# Nanobody substitutions against the pilus assembly protein HicB

Target, HicB from Bacteroidales: MKVEAIVERTDNGYYSIACDAQIGNFCLGGYGNSVDEAKADMAAIVKEAQEEYVKEHGSLPKNLQEIKIEYKYDLQSFFNYFEWINISKFAKFAGINESKMRQYKIGAAYAGEKTKEKILVAIQKMSADLAAVSL

Starting nanobody: QVQLQESGGGLVQPGGSLRLSCTASESSYSPGIMGWYRQISGKERELVARIFRYTDNTDYSDSVKGRFTITRDNTKNTVYLQMNSLKRGDTAVYYCNAGFPALGGIVDIWGQGTQVTVSS

This is the structural model for those sequences.
Amino acid sequence: MKVEAIVERTDNGYYSIACDAQIGNFCLGGYGNSVDEAKADMAAIVKEAQEEYVKEHGSLPKNLQEIKIEYKYDLQSFFNYFEWINISKFAKFAGINESKMRQYKIGAAYAGEKTKEKILVAIQKMSADLAAVSL
Amino acid sequence: QVQLQESGGGLVQPGGSLRLSCTASESSYSPGIMGWYRQISGKERELVARIFRYTDNTDYSDSVKGRFTITRDNTKNTVYLQMNSLKRGDTAVYYCNAGFPALGGIVDIWGQGTQVTVSS
Repeated sequence: MKVEAIVERTDNGYYSIACDAQIGNFCLGGYGNSVDEAKADMAAIVKEAQEEYVKEHGSLPKNLQEIKIEYKYDLQSFFNYFEWINISKFAKFAGINESKMRQYKIGAAYAGEKTKEKILVAIQKMSADLAAVSL
Repeated sequence: QVQLQESGGGLVQPGGSLRLSCTASESSYSPGIMGWYRQISGKERELVARIFRYTDNTDYSDSVKGRFTITRDNTKNTVYLQMNSLKRGDTAVYYCNAGFPALGGIVDIWGQGTQVTVSS
């Protein structure tokens, strides 16, 4: 089963994971003080839901055994999860004003669709560059 | 439909203690997060304390650290706030908050609020 999950920082200052998926009576999702914690909660809910499904139905269908989660981040959650990324250097790499990028990180401004596309292109280029590295 | 039942507010002297409780009525599984926020008159609602389902991790505002303790009872979907060494500045309406997953999003629910008054 493929699940698209949205990771975002809530107005209350914690991280949530939301999606349109359930297993039995369990809606899937997660909560945490960090994106790492929220992802761990999501994994725990998936495991609980699978176990409860087996208890109720006697077995777990193959599509429920293999849960592939594709995470989509708001920019605050992205920089929380990838905290090792230097904001100034990443902004330069992406062709985005450094002051604006800092505002996106803290939620003081929101990137429009064109700006999000530029950021995604930069992430894809970084991913490709890193994958080509030999040590 | 989940509802929050709050109790334990009231009038107390400075230095006194109160214990708030909040029970989520939803029975399918525990909320992913439960906690307490407060609104001091003339101010915006602020976090007091919250607890996360997975790790029992807690988060406290600086103004209450060391004086307030949040705990939960997993078997009753209940969260408790032990408030010790109460000060006049703790006077507020205290709101229970709970969150859990739903299809297409999250459900974020609030209690009706309970008044805590610290006065001699």

The site spanned target strands carrying Y14, S16 and Y31, a helical face from E37 to I45, and loops including C19–Q22 and F26–G29. The nanobody's CDR2 met the helix and strands, CDR3 lay across the strands and loops, and CDR1 touched target Y14, F26 and Y31. Numbering is sequential along each chain, with no antibody scheme applied.

All structures were predicted, and each outcome reflects a computed interface score without experimental confirmation. Each candidate was built on the baseline, the best design up to that point.

## Candidate 1: F52L, G99L

F52L with G99L scored far below the starting baseline. Binder F52 had packed against target Y14, Y31, G32 and N33, while binder G99 grazed target Y31. No reliable pose emerged, so lost aromatic surface and crowding at position 99 remained only possible causes.

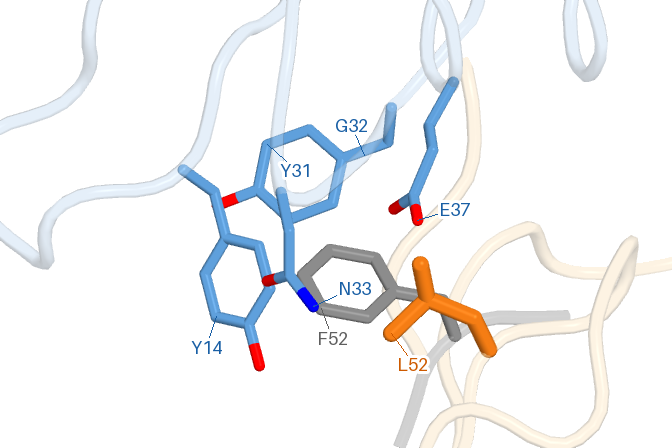
F52L near target Y14, Y31, G32 and N33, with the old side chain gray, the new one orange and target residues blue. In every panel, a dashed line is a polar contact in that particular model; the text follows the consensus of the predictions, so the two can differ.

## Candidate 2: Y54K, N97S, F100H

The combination of Y54K, N97S and F100H was far inferior by the score. Binder Y54 had rested on the target helix, F100 had made a backbone hydrogen bond to target Y31, and N97 had lacked a steady partner. The candidate could not be placed confidently, leaving the cause unresolved.

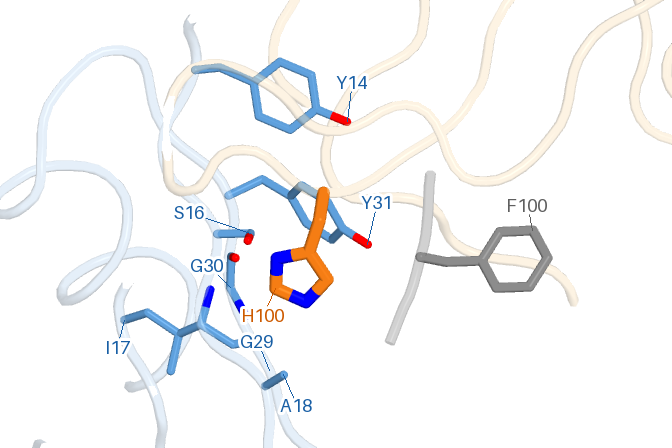
F100H, laid onto the baseline pose, near target Y14, S16 and Y31.

## Candidate 3: Y29P, F100M

Y29P and F100M scored above the baseline, and both were carried forward. In CDR1, Y29 had touched only target F26, whereas proline also reached target C27 and I45. In CDR3, M100 kept the backbone bond to target Y31. Binder S28 gained packing on target N25 and F26, and binder D59 a hydrogen bond to target N33. The compact, rigid proline may have seated CDR1 better, although neither substitution was tested alone.

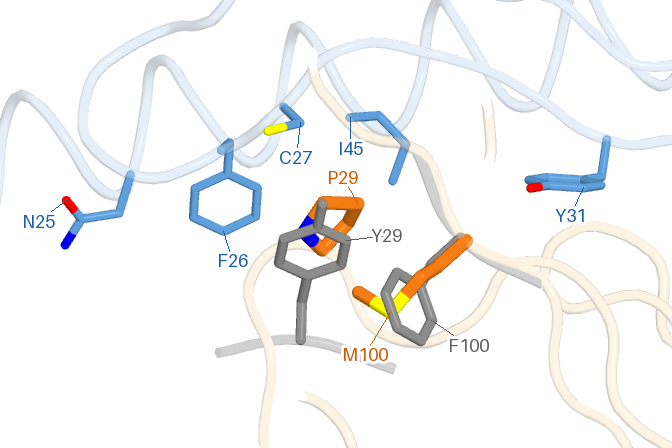
Y29P and F100M with target F26, C27, Y31 and I45.

## Candidate 4: I33L, I106H

I33L plus I106H scored level with the baseline and was not kept. In CDR1, leucine packed on target Y14 and Y31 as isoleucine had. In CDR3, histidine retained target S16 and Y31, reached target A18 and hydrogen-bonded to Y31, without net benefit.

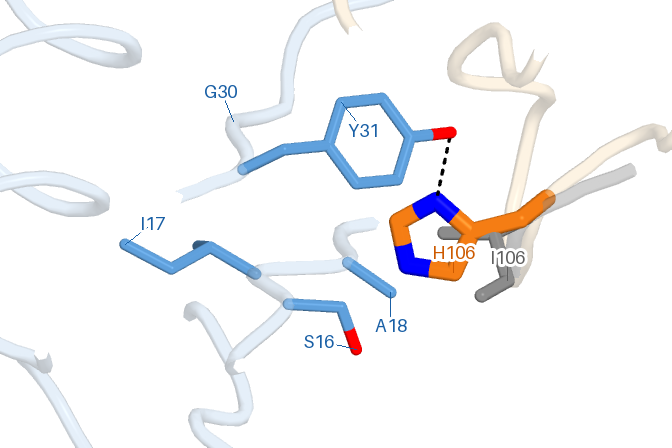
I106H beside target S16, A18 and Y31.

## Candidate 5: R53P, A102I, D108R

With R53P, A102I and D108R, the score fell far below the baseline. Binder R53 had formed a salt bridge with target D41 and packed on target I45. In a different pose, proline met target Y31 instead, while binder I102 bonded through its backbone to target N33 and binder R108 grazed target E48. Losing the charge pair plausibly contributed.

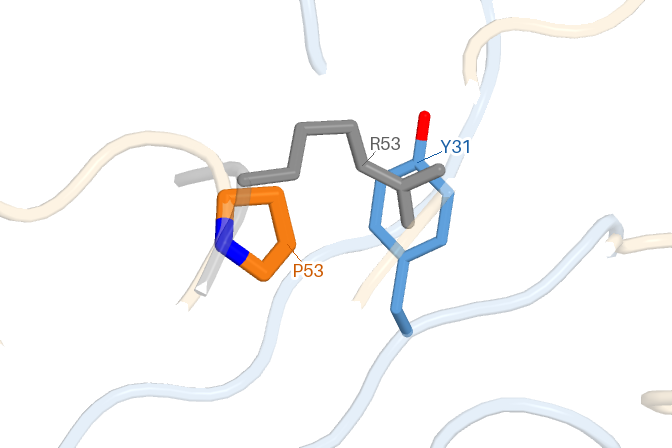
R53P beside target Y31, with the baseline laid onto the candidate's pose.

## Candidate 6: L103R, I106H

L103R and I106H proved far inferior by the score. Binder L103 had packed on target D20, A21, Q22 and C27, and binder I106 on target S16 and Y31. The pose changed, with arginine pairing with target D41 and histidine bonding to the backbone of target N25. Because I106H had been tolerated in candidate 4, arginine was the likelier cause.

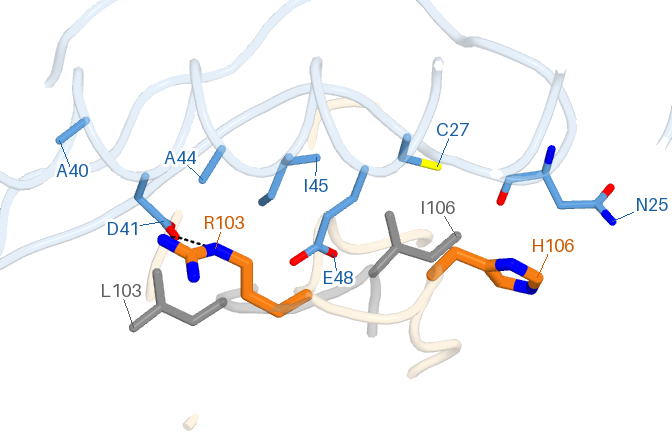
L103R and I106H near target N25, C27, D41 and E48, with the baseline laid onto the candidate's pose.

## Candidate 7: P101F, G105M, D108W

The CDR3 substitutions P101F, G105M and D108W scored far below the baseline. Binder P101 had nestled against target C27, L28, G29 and Y31, while the other two positions made only glancing contact. Three larger side chains may have overfilled the space, but no dependable pose was available to show it.

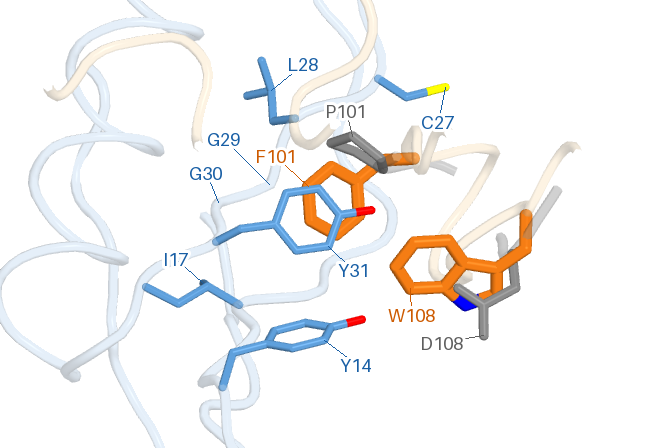
P101F and D108W with target Y14, C27, L28, G29 and Y31.

## Candidate 8: S28F, R50V, Y54N

S28F, R50V and Y54N left the score about unchanged, so the baseline stood. Binder F28 kept the packing of serine and added a backbone bond to target C27. V50 still touched target Y14 but lost arginine's hydrogen bond to target N12, which framework Y37 now engaged. Binder N54 gave up the helix contacts. Gains and losses may have cancelled.

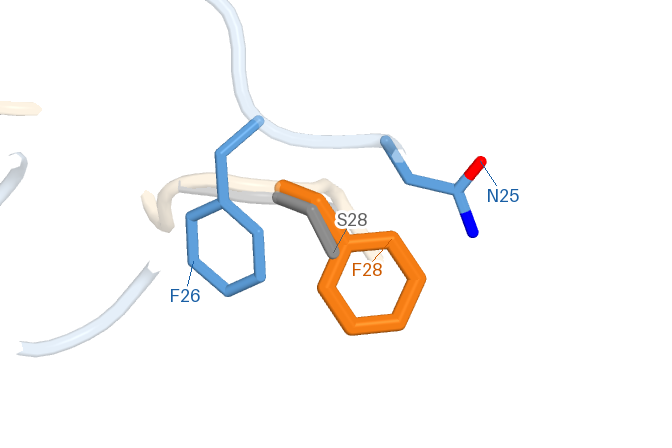
S28F beside target N25 and F26.

## Candidate 9: G32L, G104E, I106V

By the score, G32L with G104E and I106V was far inferior. Binder G104 had made backbone hydrogen bonds to target C19 and D20, while binder G32 and I106 bordered target Y31. Glutamate could have restricted the loop's backbone and repelled target D20, though the pose was too uncertain to single out any substitution.

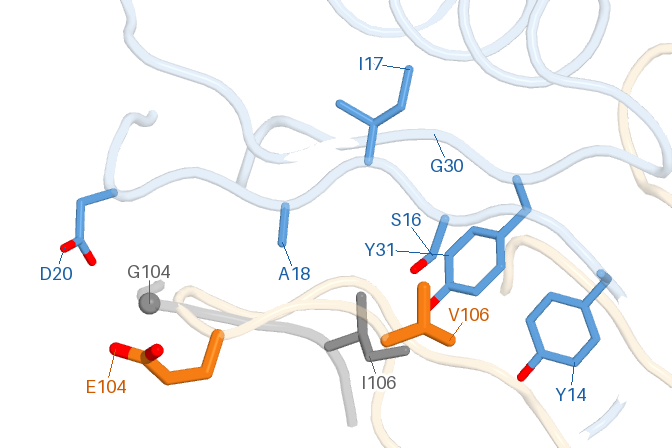
I106V and G104E, laid onto the baseline pose, near target S16, D20 and Y31.

## Candidate 10: Y54R, L103R

Y54R with L103R scored below the baseline. Binder R54 lost target A40 but stayed on the helix and gained a salt bridge to target E48. Binder R103 exchanged leucine's broad packing for a hydrogen bond to target Q22, suggesting that a charged side chain fitted those loops less well.

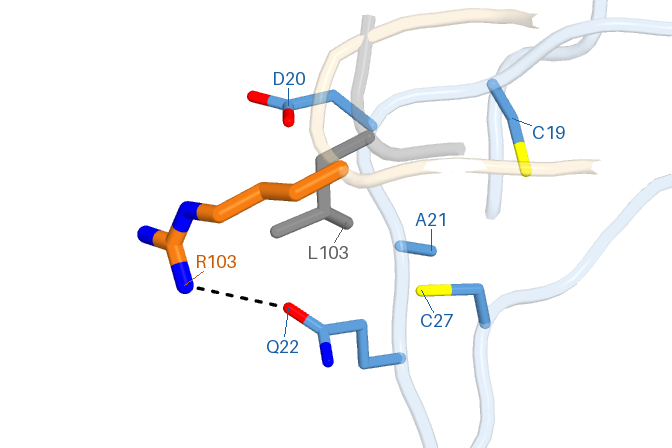
L103R among target D20, A21, Q22 and C27.

## Candidate 11: S28Y, A102V

S28Y and A102V roughly matched the baseline's score and were dropped. Like phenylalanine earlier, binder Y28 added a backbone bond to target C27. Binder position 102 remained at the fringe of the interface, and G104 lost its bond to target D20.

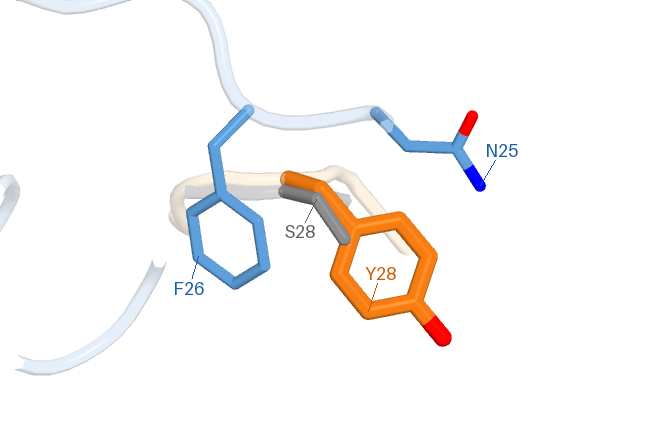
S28Y beside target N25 and F26.

## Candidate 12: S28V, G32V, G99M

The candidate carrying S28V, G32V and G99M scored far below the baseline. It had no trustworthy pose. Binder position 28 had already accepted larger residues, so suspicion fell on the replaced glycines, which had skimmed target Y31 and perhaps had little room around them.

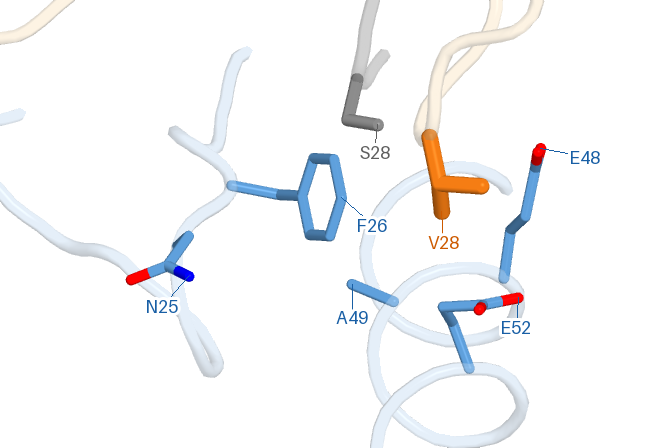
S28V near target N25, F26, E48 and E52.

## Candidate 13: R50K, G104S, D108R

R50K, G104S and D108R together were far inferior by the score. Binder K50 lost the bond to target N12, S104 lost the backbone bonds to target C19 and D20, and R108 stayed peripheral. Since candidate 8 had tolerated losing binder R50, the glycine substitution seemed more costly, though D108R could not be excluded.

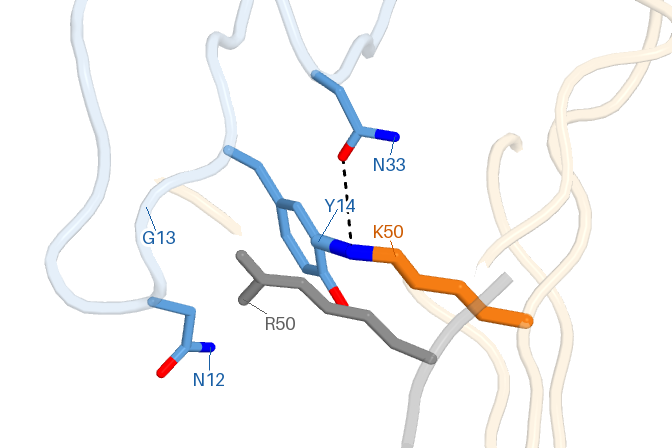
R50K with target N12, G13, Y14 and N33.

## Candidate 14: S28E, G32K, Y54H

S28E, G32K and Y54H scored far below the baseline. Binder E28 sat near the like charges of target E48 and E52. Binder K32 formed a salt bridge with target D41, and H54 hydrogen-bonded to it, while binder R53 left target D41 and I45 for E48. Repulsion and the displaced arginine may have outweighed the new bonds.

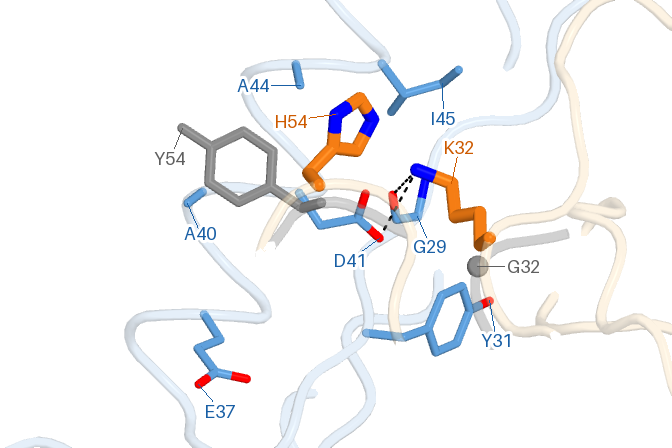
Y54H and G32K near target G29, Y31, D41, A44 and I45.

## Candidate 15: Y54R, A102I

Y54R with A102I scored on a par with the baseline, which was retained. Binder R54 packed on target D41 and A44 but no longer on A40, and I102 only brushed target C19 and C27. This tolerance pointed to L103R as the likely liability in candidate 10.

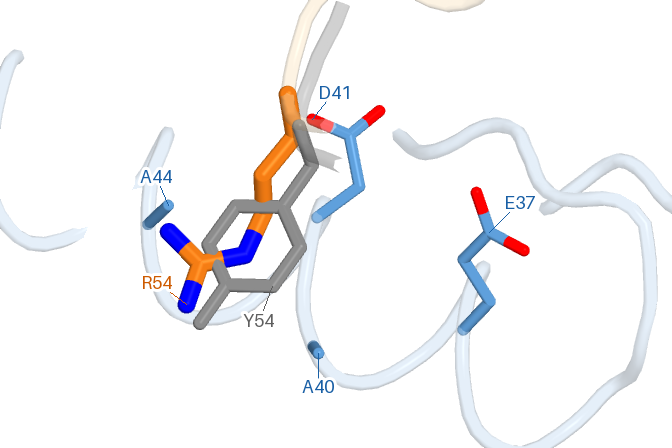
Y54R against target E37, A40, D41 and A44.

## Candidate 16: I33L, G99A, P101S

I33L, G99A and P101S were superior by the score, and all three entered the baseline. Binder A99 packed on target Y31, which glycine had hardly reached. Binder S101 gave up some of proline's packing but kept target C27 and hydrogen-bonded to Y31 through both backbone and side chain. Binder L33 touched only target Y14, while R53 gained packing on target Y31 and D41 and a bond to the backbone of target G29.

I33L had brought no gain in candidate 4, so the small CDR3 residues probably improved the fit around target Y31, although their contributions were not separated.

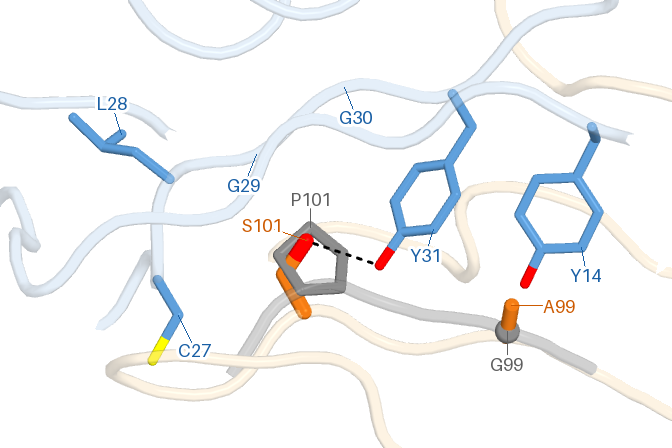
P101S and G99A with target C27, G29 and Y31.

## Candidate 17: N57V, L103R, I106H

Adding N57V, L103R and I106H put the score far below the new baseline. Binder N57 had hydrogen-bonded to target E37, which valine's side chain cannot do. The pose shifted, all three positions lost steady contact, and CDR1 shed some packing. Weakening CDR2 and CDR3 together may have unseated the nanobody.

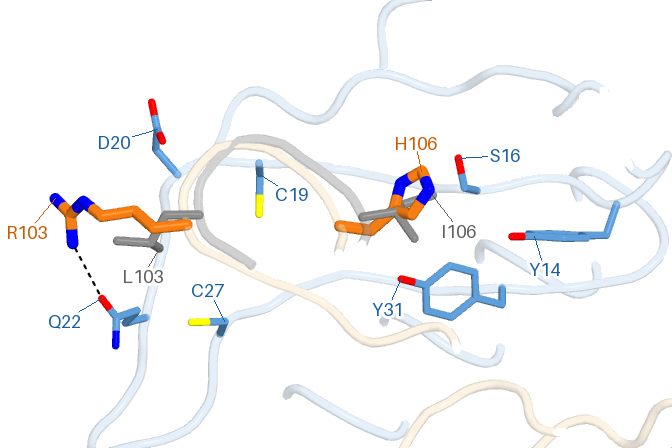
L103R and I106H near target S16, D20, Q22, C27 and Y31.

## Candidate 18: Y54R, L103R

On this baseline, Y54R with L103R was again inferior by the score. Binder R54 stayed on the helix, but R103 contacted only target Q22, and neighbouring G104 lost its backbone bonds to target C19 and D20. Leucine's packing may have helped hold that backbone in place.

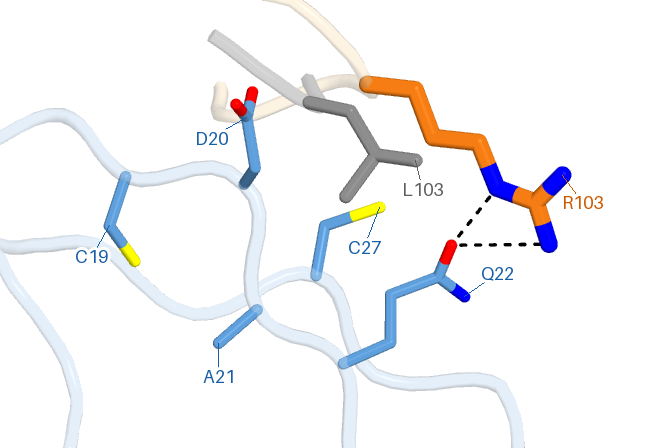
L103R beside target C19, D20, Q22 and C27.

## The resulting design

Candidate 16 was the best overall, carrying Y29P, I33L, G99A, F100M and P101S. It scored far above the starting nanobody, with a confidently predicted interface.

Final nanobody: QVQLQESGGGLVQPGGSLRLSCTASESSPSPGLMGWYRQISGKERELVARIFRYTDNTDYSDSVKGRFTITRDNTKNTVYLQMNSLKRGDTAVYYCNAAMSALGGIVDIWGQGTQVTVSS

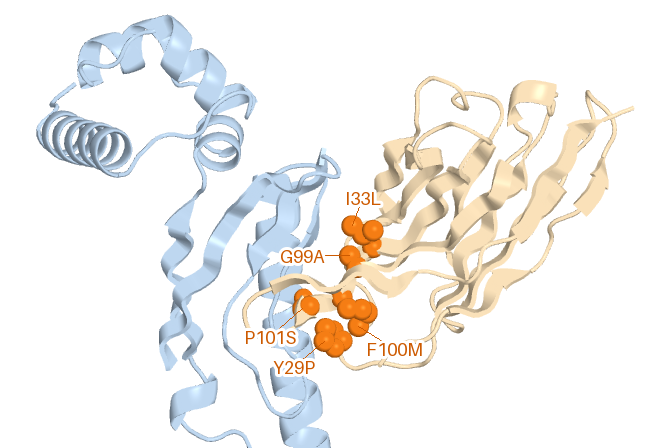
The whole final complex, with the target pale blue, the binder pale orange and side chains that differ from the start as orange spheres.

## What HicB wants from a binder

The predictions favored a close fit around target Y31, with small alanine at binder position 99, a backbone bond from 100 and hydrogen-bonding serine at 101, flanked by aromatic F52 and aliphatic I106. At the target loops, they favored binder P29, nonpolar L103 and glycine at 104. Along the helix, binder R53 paired with target D41, and polar N57 with target E37. Binder positions 28, 50, 54 and 102 were more permissive.

The clearest substitution to avoid was L103R, present only in candidates that scored below their baseline. The predictions also disfavored candidates with bulky residues at binder 32, 99 or 101, replacements of F52, R53, G104 or D108, or glutamate near acidic target residues. Because substitutions always came in groups, each of these preferences remains an inference.